User: The target is a ribbon-helix-helix protein CopG domain-containing protein from an Actinomycetes bacterium.

Target sequence: MARAKTVGFAIPEDMLPDLDIVINEFAGGNRSEFLRVAVRHFRSRMMAERMKSIRTQLREERGVRTYTNAEVMALVREAKGKPPLEE

Starting minibinder: MAEEIREQFLQFLVDNGLTEEEAEDFWDDFLDKLENVGDDAEEVQRVIDNSAQKIKNKKLKNGKSSDEIAEQVKEFLDAFLDIGKAEAEQRQ

Co-folded model of the target and the binder:
């Protein structure tokens, strides 16, 4: 578990009412918790965008794919940490 | 790479409001359902769509619409299959 570190931010005055609204809605009024929520929100969005980008590139380079049962089973076994089947 | 996709997907689910246990259960259920699919591409897509619908039905409060979350889940699950097949072809 990482130590917490204090970080300061300057917030434009015209943004403060909206900031209070979202802190209350998503973090129960806790400013530090809201920042953690925001980091998770944008991090997960970036992860999904990366997956979409990788898929798009693969489809441009290799075409749209179809799967056989054997291919799906091999992928499932690898994801479960099992050794490959001998065929 | 499959393990890397799994780790990223579990983190994605937790970032969107699931517990670690819920995320692990979701992944295991997805894999179990894929094991029951024959060689019908439509059934693979149906497993993906149904898995995304399960997340949509949780109506998580994370600042994203339920449709956005479902689409992002599909992107991850499609990526798992696409990347895995591409890696298998390289190893031929």
């Amino acid at each position: 578990m990482a130590r917490a570190k204090t970080v300061g931010f300057a917030i434009p005055e015209d943004m403060l009412p909206d900031l209070d609204i979202v802190i209350n809605e998503f973090a129960g009024g806790n400013r530090s918790e809201f920042l953690r929520v925001a980091v998770r929100h944008f991090r997960s969005r970036m992860m999904a965008e990366r997956m979409k980008s990788i898929r798009t590139q693969l489809r441009e380079e290799r075409g749209v794919r179809t799967y056989t049962n054997a291919e799906v089973m091999a992928l499932v076994r690898e994801a479960k940490g099992k050794p490959p089947l001998e065929e | 790479m499959a393990e890397e996709i799994r780790e990223q997907f579990l983190q994605f689910l937790v970032d969107n409001g699931l517990t670690e246990e819920e995320a692990e259960d979701f992944w295991d259920d997805f894999l179990d359902k894929l094991e029951n699919v024959g060689d019908d591409a439509e059934e693979v897509q149906r497993v993906i769509d149904n898995s995304a619908q399960k997340i949509k039905n949780k109506k998580l409060k994370n600042g994203k619409s339920s449709d956005e979350i479902a689409e992002q889940v599909k992107e991850f699950l499609d990526a798992f299959l696409d990347i895995g097949k591409a890696e298998a072809e390289q190893r031929q």

Every structure and binding outcome here is a prediction from a modeled interface, not a measurement.

What happens with E to I at position 35 and L to R at position 81 of the binder?

Model: The design falls far behind in the prediction. E35 had paired with target K80 and touched M73 and V76, while L81 lay against target Y67. The mutant cannot be placed reliably, so its contacts are unknown.

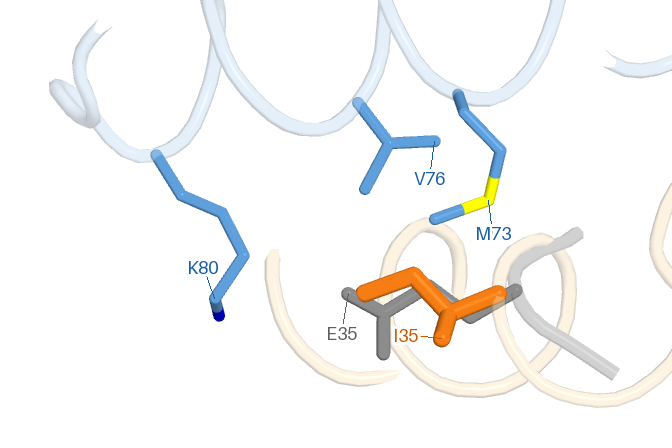
E to I at position 35, old side chain gray and new orange, with target M73, V76 and K80 in blue. Throughout, dashed lines are the polar contacts of just the one model drawn; the description keeps to bonds found in a majority of the models.

User: What about D to L at position 15 and F to P at position 76?

Model: The predicted effect is strongly negative, and no dependable complex emerges. Leucine cannot keep D15's salt bridge to target R43. Proline probably distorts helix 4, where F76 covered target M47, A48 and M51.

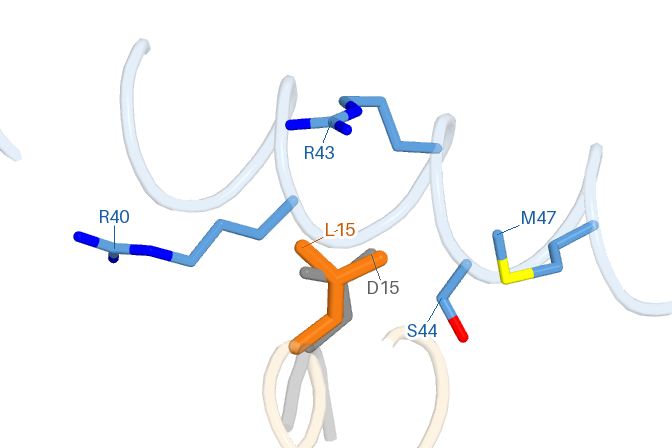
D to L at position 15, near target R40 and R43.

User: And G to A at position 38 with D to L at position 78?

Model: This design outperforms in silico and becomes the parent sequence. Position 38 still only grazes target N69. L78 gives up a salt bridge but stays against target R55, whose aliphatic stretch may suit leucine.

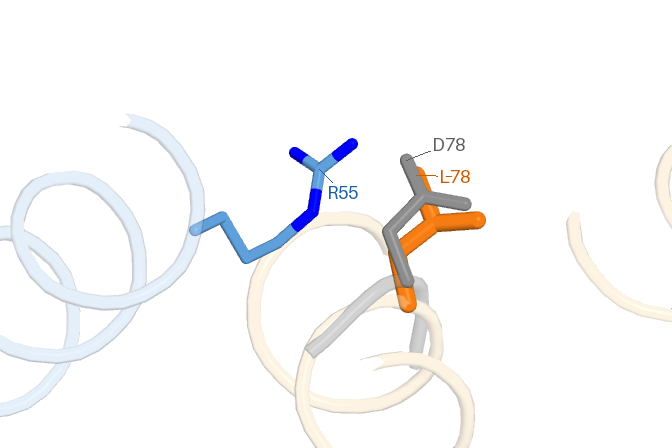
D to L at position 78, beside target R55.

User: How do V to T at position 44 and G to P at position 63 fare?

Model: They come out ahead in the prediction, and both are kept. Position 44 still skims target V72. P63 nestles against target F26, V37 and H41, a patch glycine hardly reached, perhaps offsetting hydrogen bonds lost by binder N16 and N62.

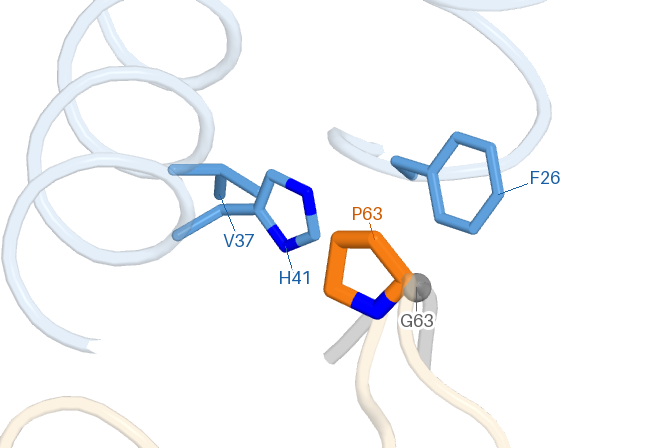
G to P at position 63, with target F26, V37 and H41.

User: What of F to M at position 76 and E to Q at position 89?

Model: This is a much poorer predicted binder. M76 retains target M47 and M51 but loses A48, and neutral Q89 forfeits salt bridges to target R62 and R65. Either loss could matter.

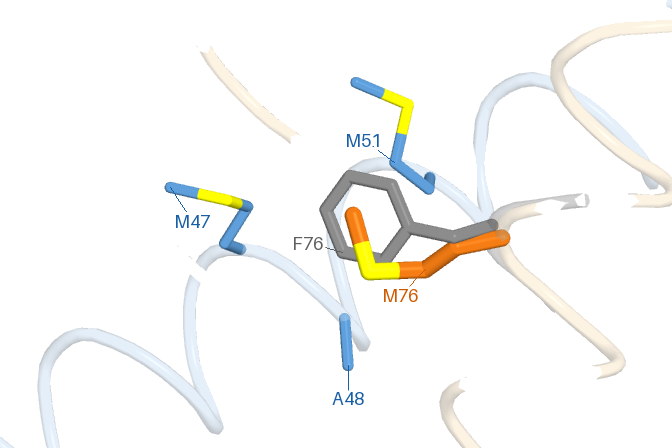
F to M at position 76, with target M47, A48 and M51.

User: And F to H at position 12 with E to K at position 68?

Model: The pair is computed to be highly unfavorable. H12 adds a hydrogen bond to target S44 but is less hydrophobic than phenylalanine. Position 68 loses its faint touch on target R45, and binder P63 leaves target F26 and H41.

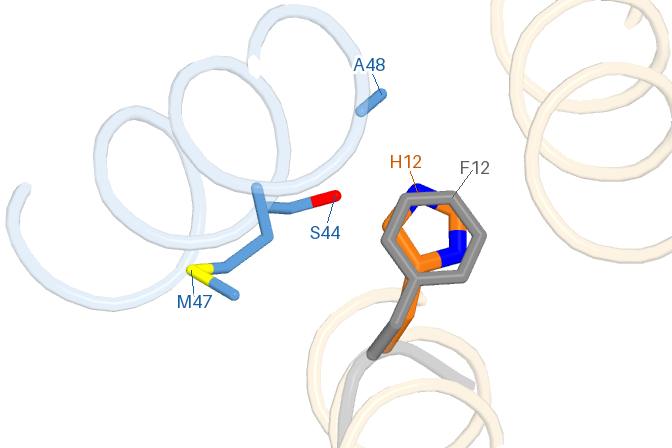
F to H at position 12, near target S44, M47 and A48.

User: What do D to Y at position 39 and E to R at position 89 do?

Model: They underperform badly in silico. Position 39 loosens its contact with target N69. R89 puts positive charge beside target R62, probably turning glutamate's attraction into repulsion.

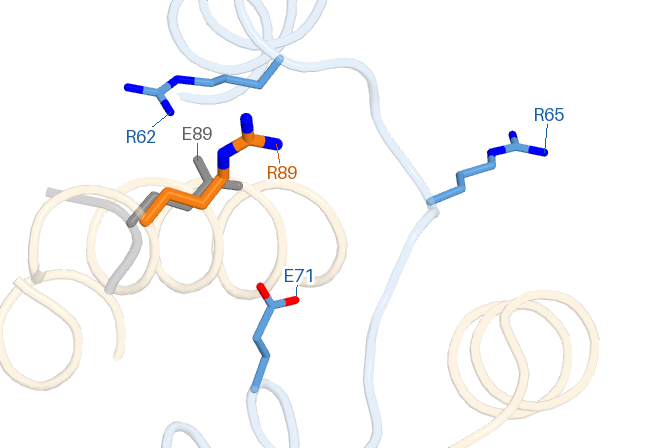
E to R at position 89, with target R62, R65 and E71.

User: Suppose F to H at position 12 comes with L to D at position 81?

Model: The predicted effect is strongly negative. H12 hydrogen-bonds to the backbone of target S44, while D81 loses leucine's contact with target Y67. Both H12 designs fare poorly, though neither isolates that mutation.

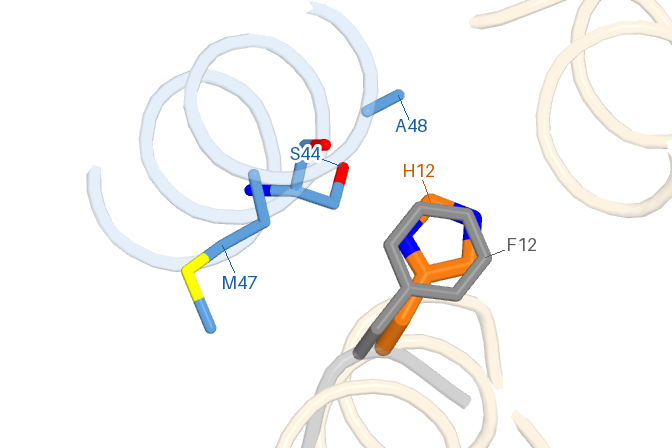
F to H at position 12, beside target S44, M47 and A48.

User: How about L to E at position 34 and A to V at position 79?

Model: The design lands far behind in the prediction, without a trustworthy structure. L34 met target V72 and V76, a greasy surface unlikely to welcome charge. Valine may crowd A79's spot against target M51 and R55.

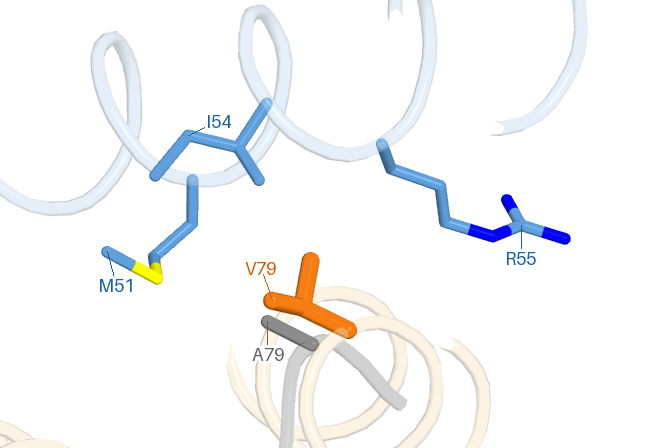
A to V at position 79, with target M51, I54 and R55.

User: What follows from Q to F at position 8, K to A at position 64 and K to I at position 85?

Model: The result is a better predicted binder and the new parent sequence. F8 reaches target M51 as well as M47. A64 drops a hydrogen bond to target S44, which binder N16 picks up. I85 sheds lysine's polar bonds but stays against target Y67 and E71. Hydrophobic contact may explain the shared gain.

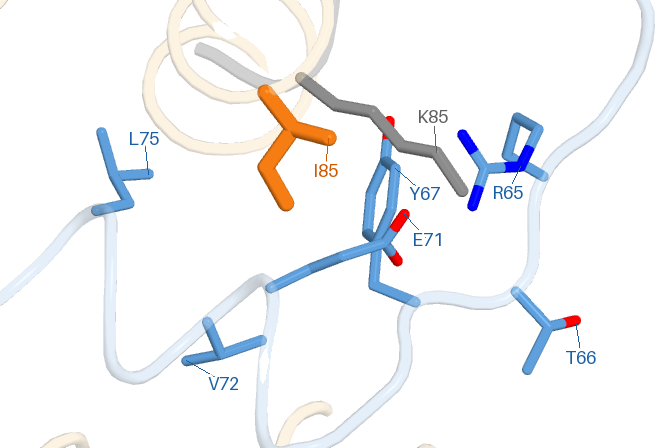
K to I at position 85, near target Y67 and E71.

User: And A to L at position 38, A to L at position 64 and L to H at position 78?

Model: Together they are computed to be very unfavorable. L38 gains a backbone hydrogen bond to target N69, L64 engages target H41 more fully, and H78 still meets target R55. These contacts do not explain the drop.

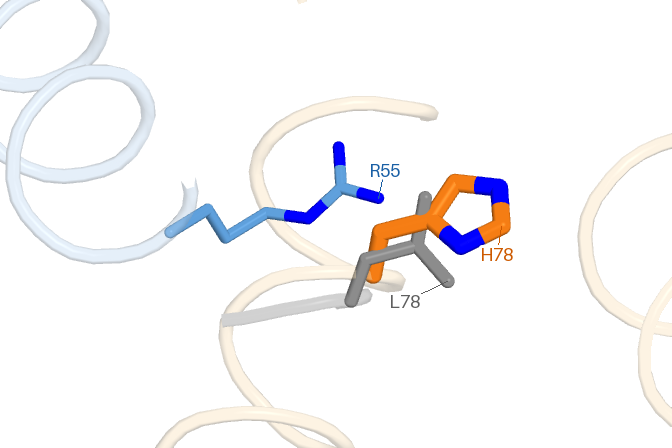
L to H at position 78, beside target R55.

User: What about D to Y at position 82 and I to K at position 85?

Model: This design underperforms severely in silico and has no reliable placement. D82 had bonded to target R55 and Y67, and I85 touched target Y67 and E71. Earlier parent sequences tolerated K85, so suspicion falls on the tyrosine.

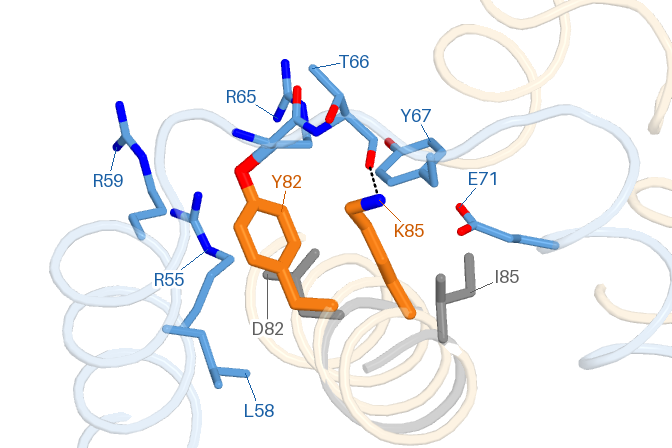
D to Y at position 82 and I to K at position 85, with target R55, Y67 and E71.

User: How do E to I at position 75 and L to I at position 81 compare?

Model: They come out behind in the prediction. I75 adds contact with target M51, and I81 with target L75, but losing the salt bridge from binder E75 to target R55 may cost more.

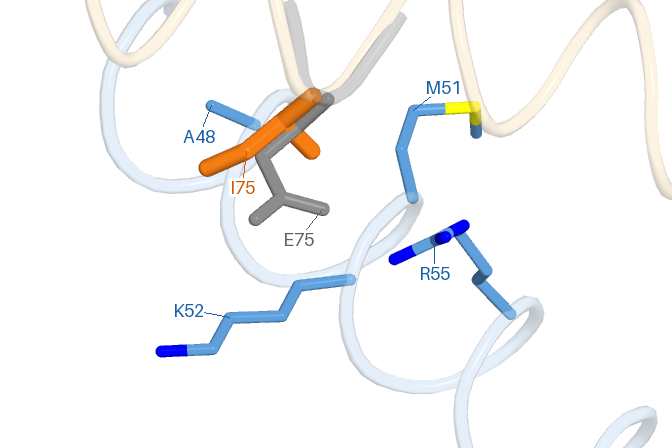
E to I at position 75, with target M51, K52 and R55.

User: And S to A at position 51 with A to L at position 88?

Model: Predicted binding is about unchanged, so the parent sequence stays. Position 51 has no lasting target contact either way. L88 newly reaches target A74, L75 and E78, with no evident benefit.

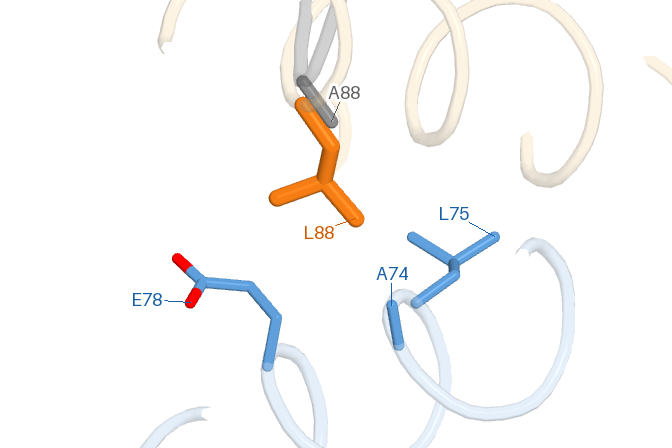
A to L at position 88, with target A74, L75 and E78.

User: What of A to Y at position 2 and E to I at position 75?

Model: The predicted effect is negative. Y2 gains contact with target A79, while I75 again lacks the salt bridge to target R55. The repeat suggests that this charge pair matters.

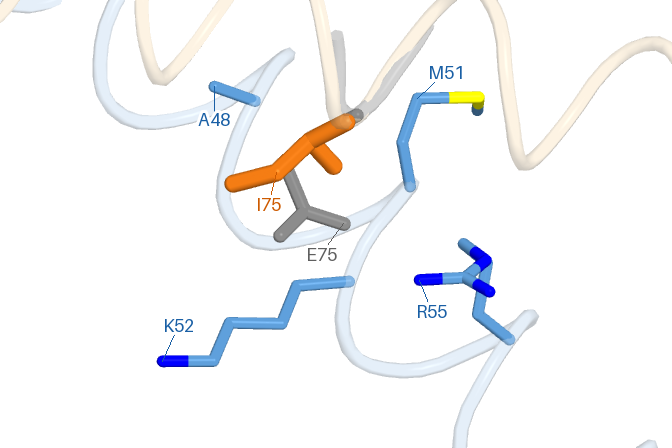
E to I at position 75, near target M51, K52 and R55.

User: How about Q to N at position 72 and Q to F at position 90?

Model: The design is roughly level in silico and is not kept. N72 holds glutamine's contact with target A48, and F90 gives up only a glancing touch on target R62.

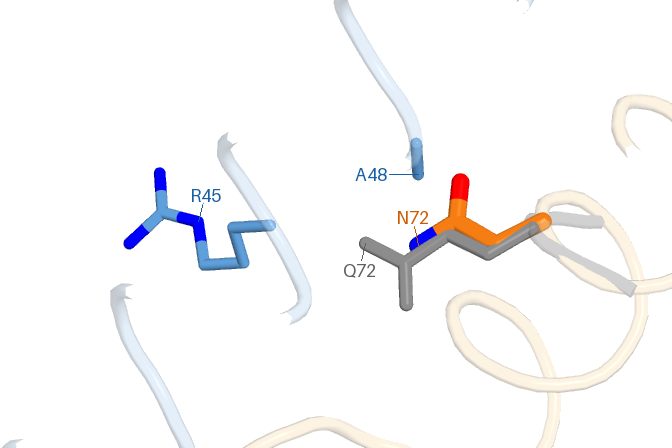
Q to N at position 72, with target R45 and A48.

User: What do E to S at position 35, L to A at position 81 and D to A at position 82 do?

Model: They make a far poorer predicted binder, with no credible complex. The small replacements remove side chains that engaged target K80, K82, Y67 and R55, plausibly weakening several anchors at once.

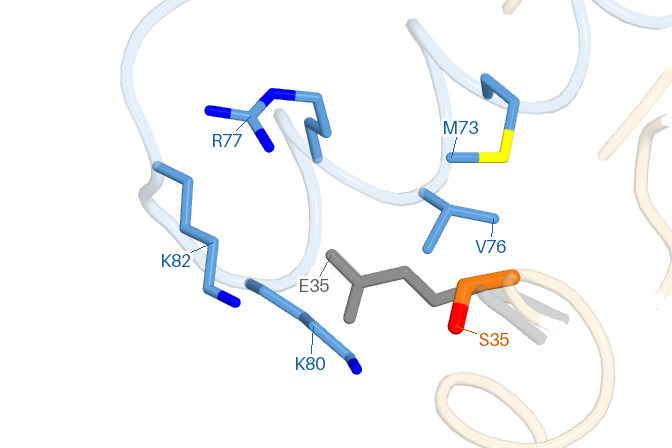
E to S at position 35, near target V76, K80 and K82.

User: And D to S at position 39 with L to E at position 78?

Model: The pair is computed to be unfavorable. S39 turns a faint contact with target N69 into a backbone hydrogen bond, and E78 restores a salt bridge to target R55. Leucine may suit position 78 better than either acid, though no design isolates it.

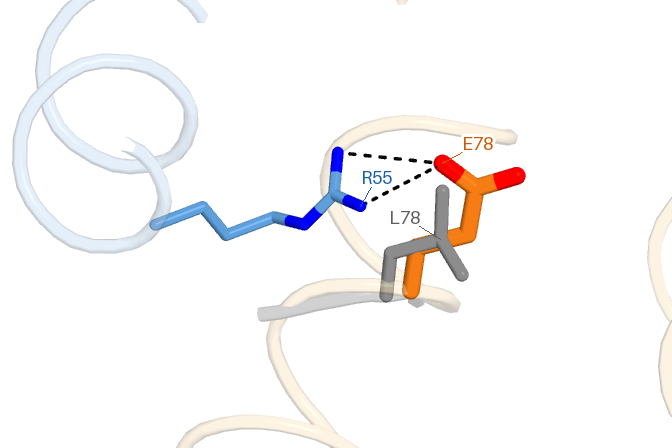
L to E at position 78, beside target R55.

User: What about L to K at position 34 and A to N at position 79?

Model: The design underperforms heavily in silico, and its placement is uncertain. As before, charge replaces the leucine facing target V72 and V76, and a larger residue replaces the alanine facing target M51 and R55. Either could be responsible.

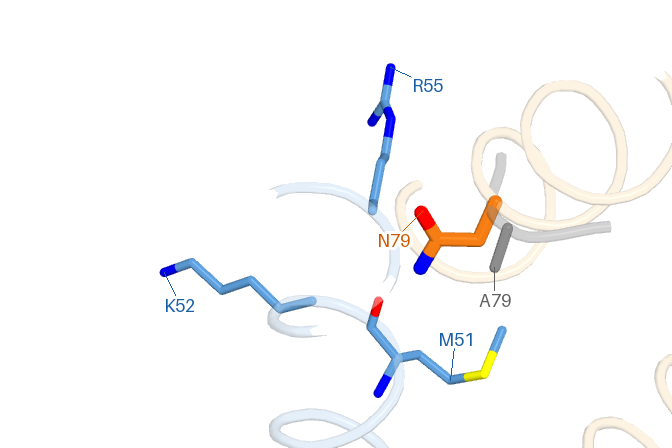
A to N at position 79, with target M51, K52 and R55.

User: Which design is best overall, and what does this target want?

Model: The best combines A38 and L78, T44 and P63, and F8, A64 and I85. It is a far better predicted binder than the start.

Final sequence: MAEEIREFFLQFLVDNGLTEEEAEDFWDDFLDKLENVADDAEETQRVIDNSAQKIKNKKLKNPASSDEIAEQVKEFLLAFLDIGIAEAEQRQ

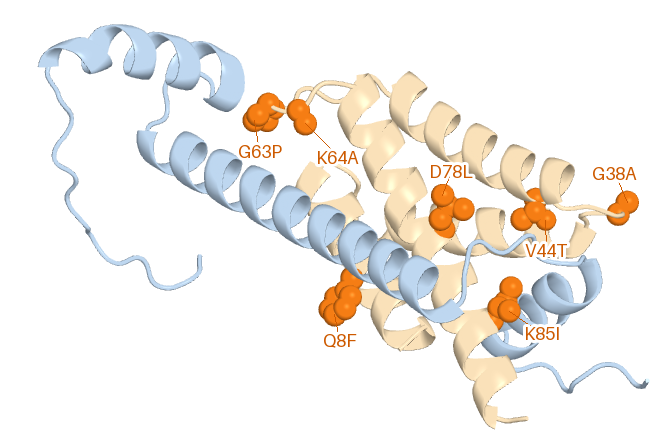
The final complex, target pale blue and binder pale orange, with mutated side chains as orange spheres.

The predictions favor hydrophobic contacts flanked by matched charges, although mutations came in groups and individual roles are inferred. They favor aromatic F8 and F76 on target M47 and M51, L34 on target V72 and V76, L81 and I85 on target Y67, L78 along target R55, and P63 against target F26, V37 and H41. Acids suit binder positions 75 and 82 by target R55, 89 by target R62 and R65, and 35 by target K80 and K82. In the binder, the predictions argue against charge at 34 or 81, histidine at 12, proline at 76, arginine at 89 and enlarging A79.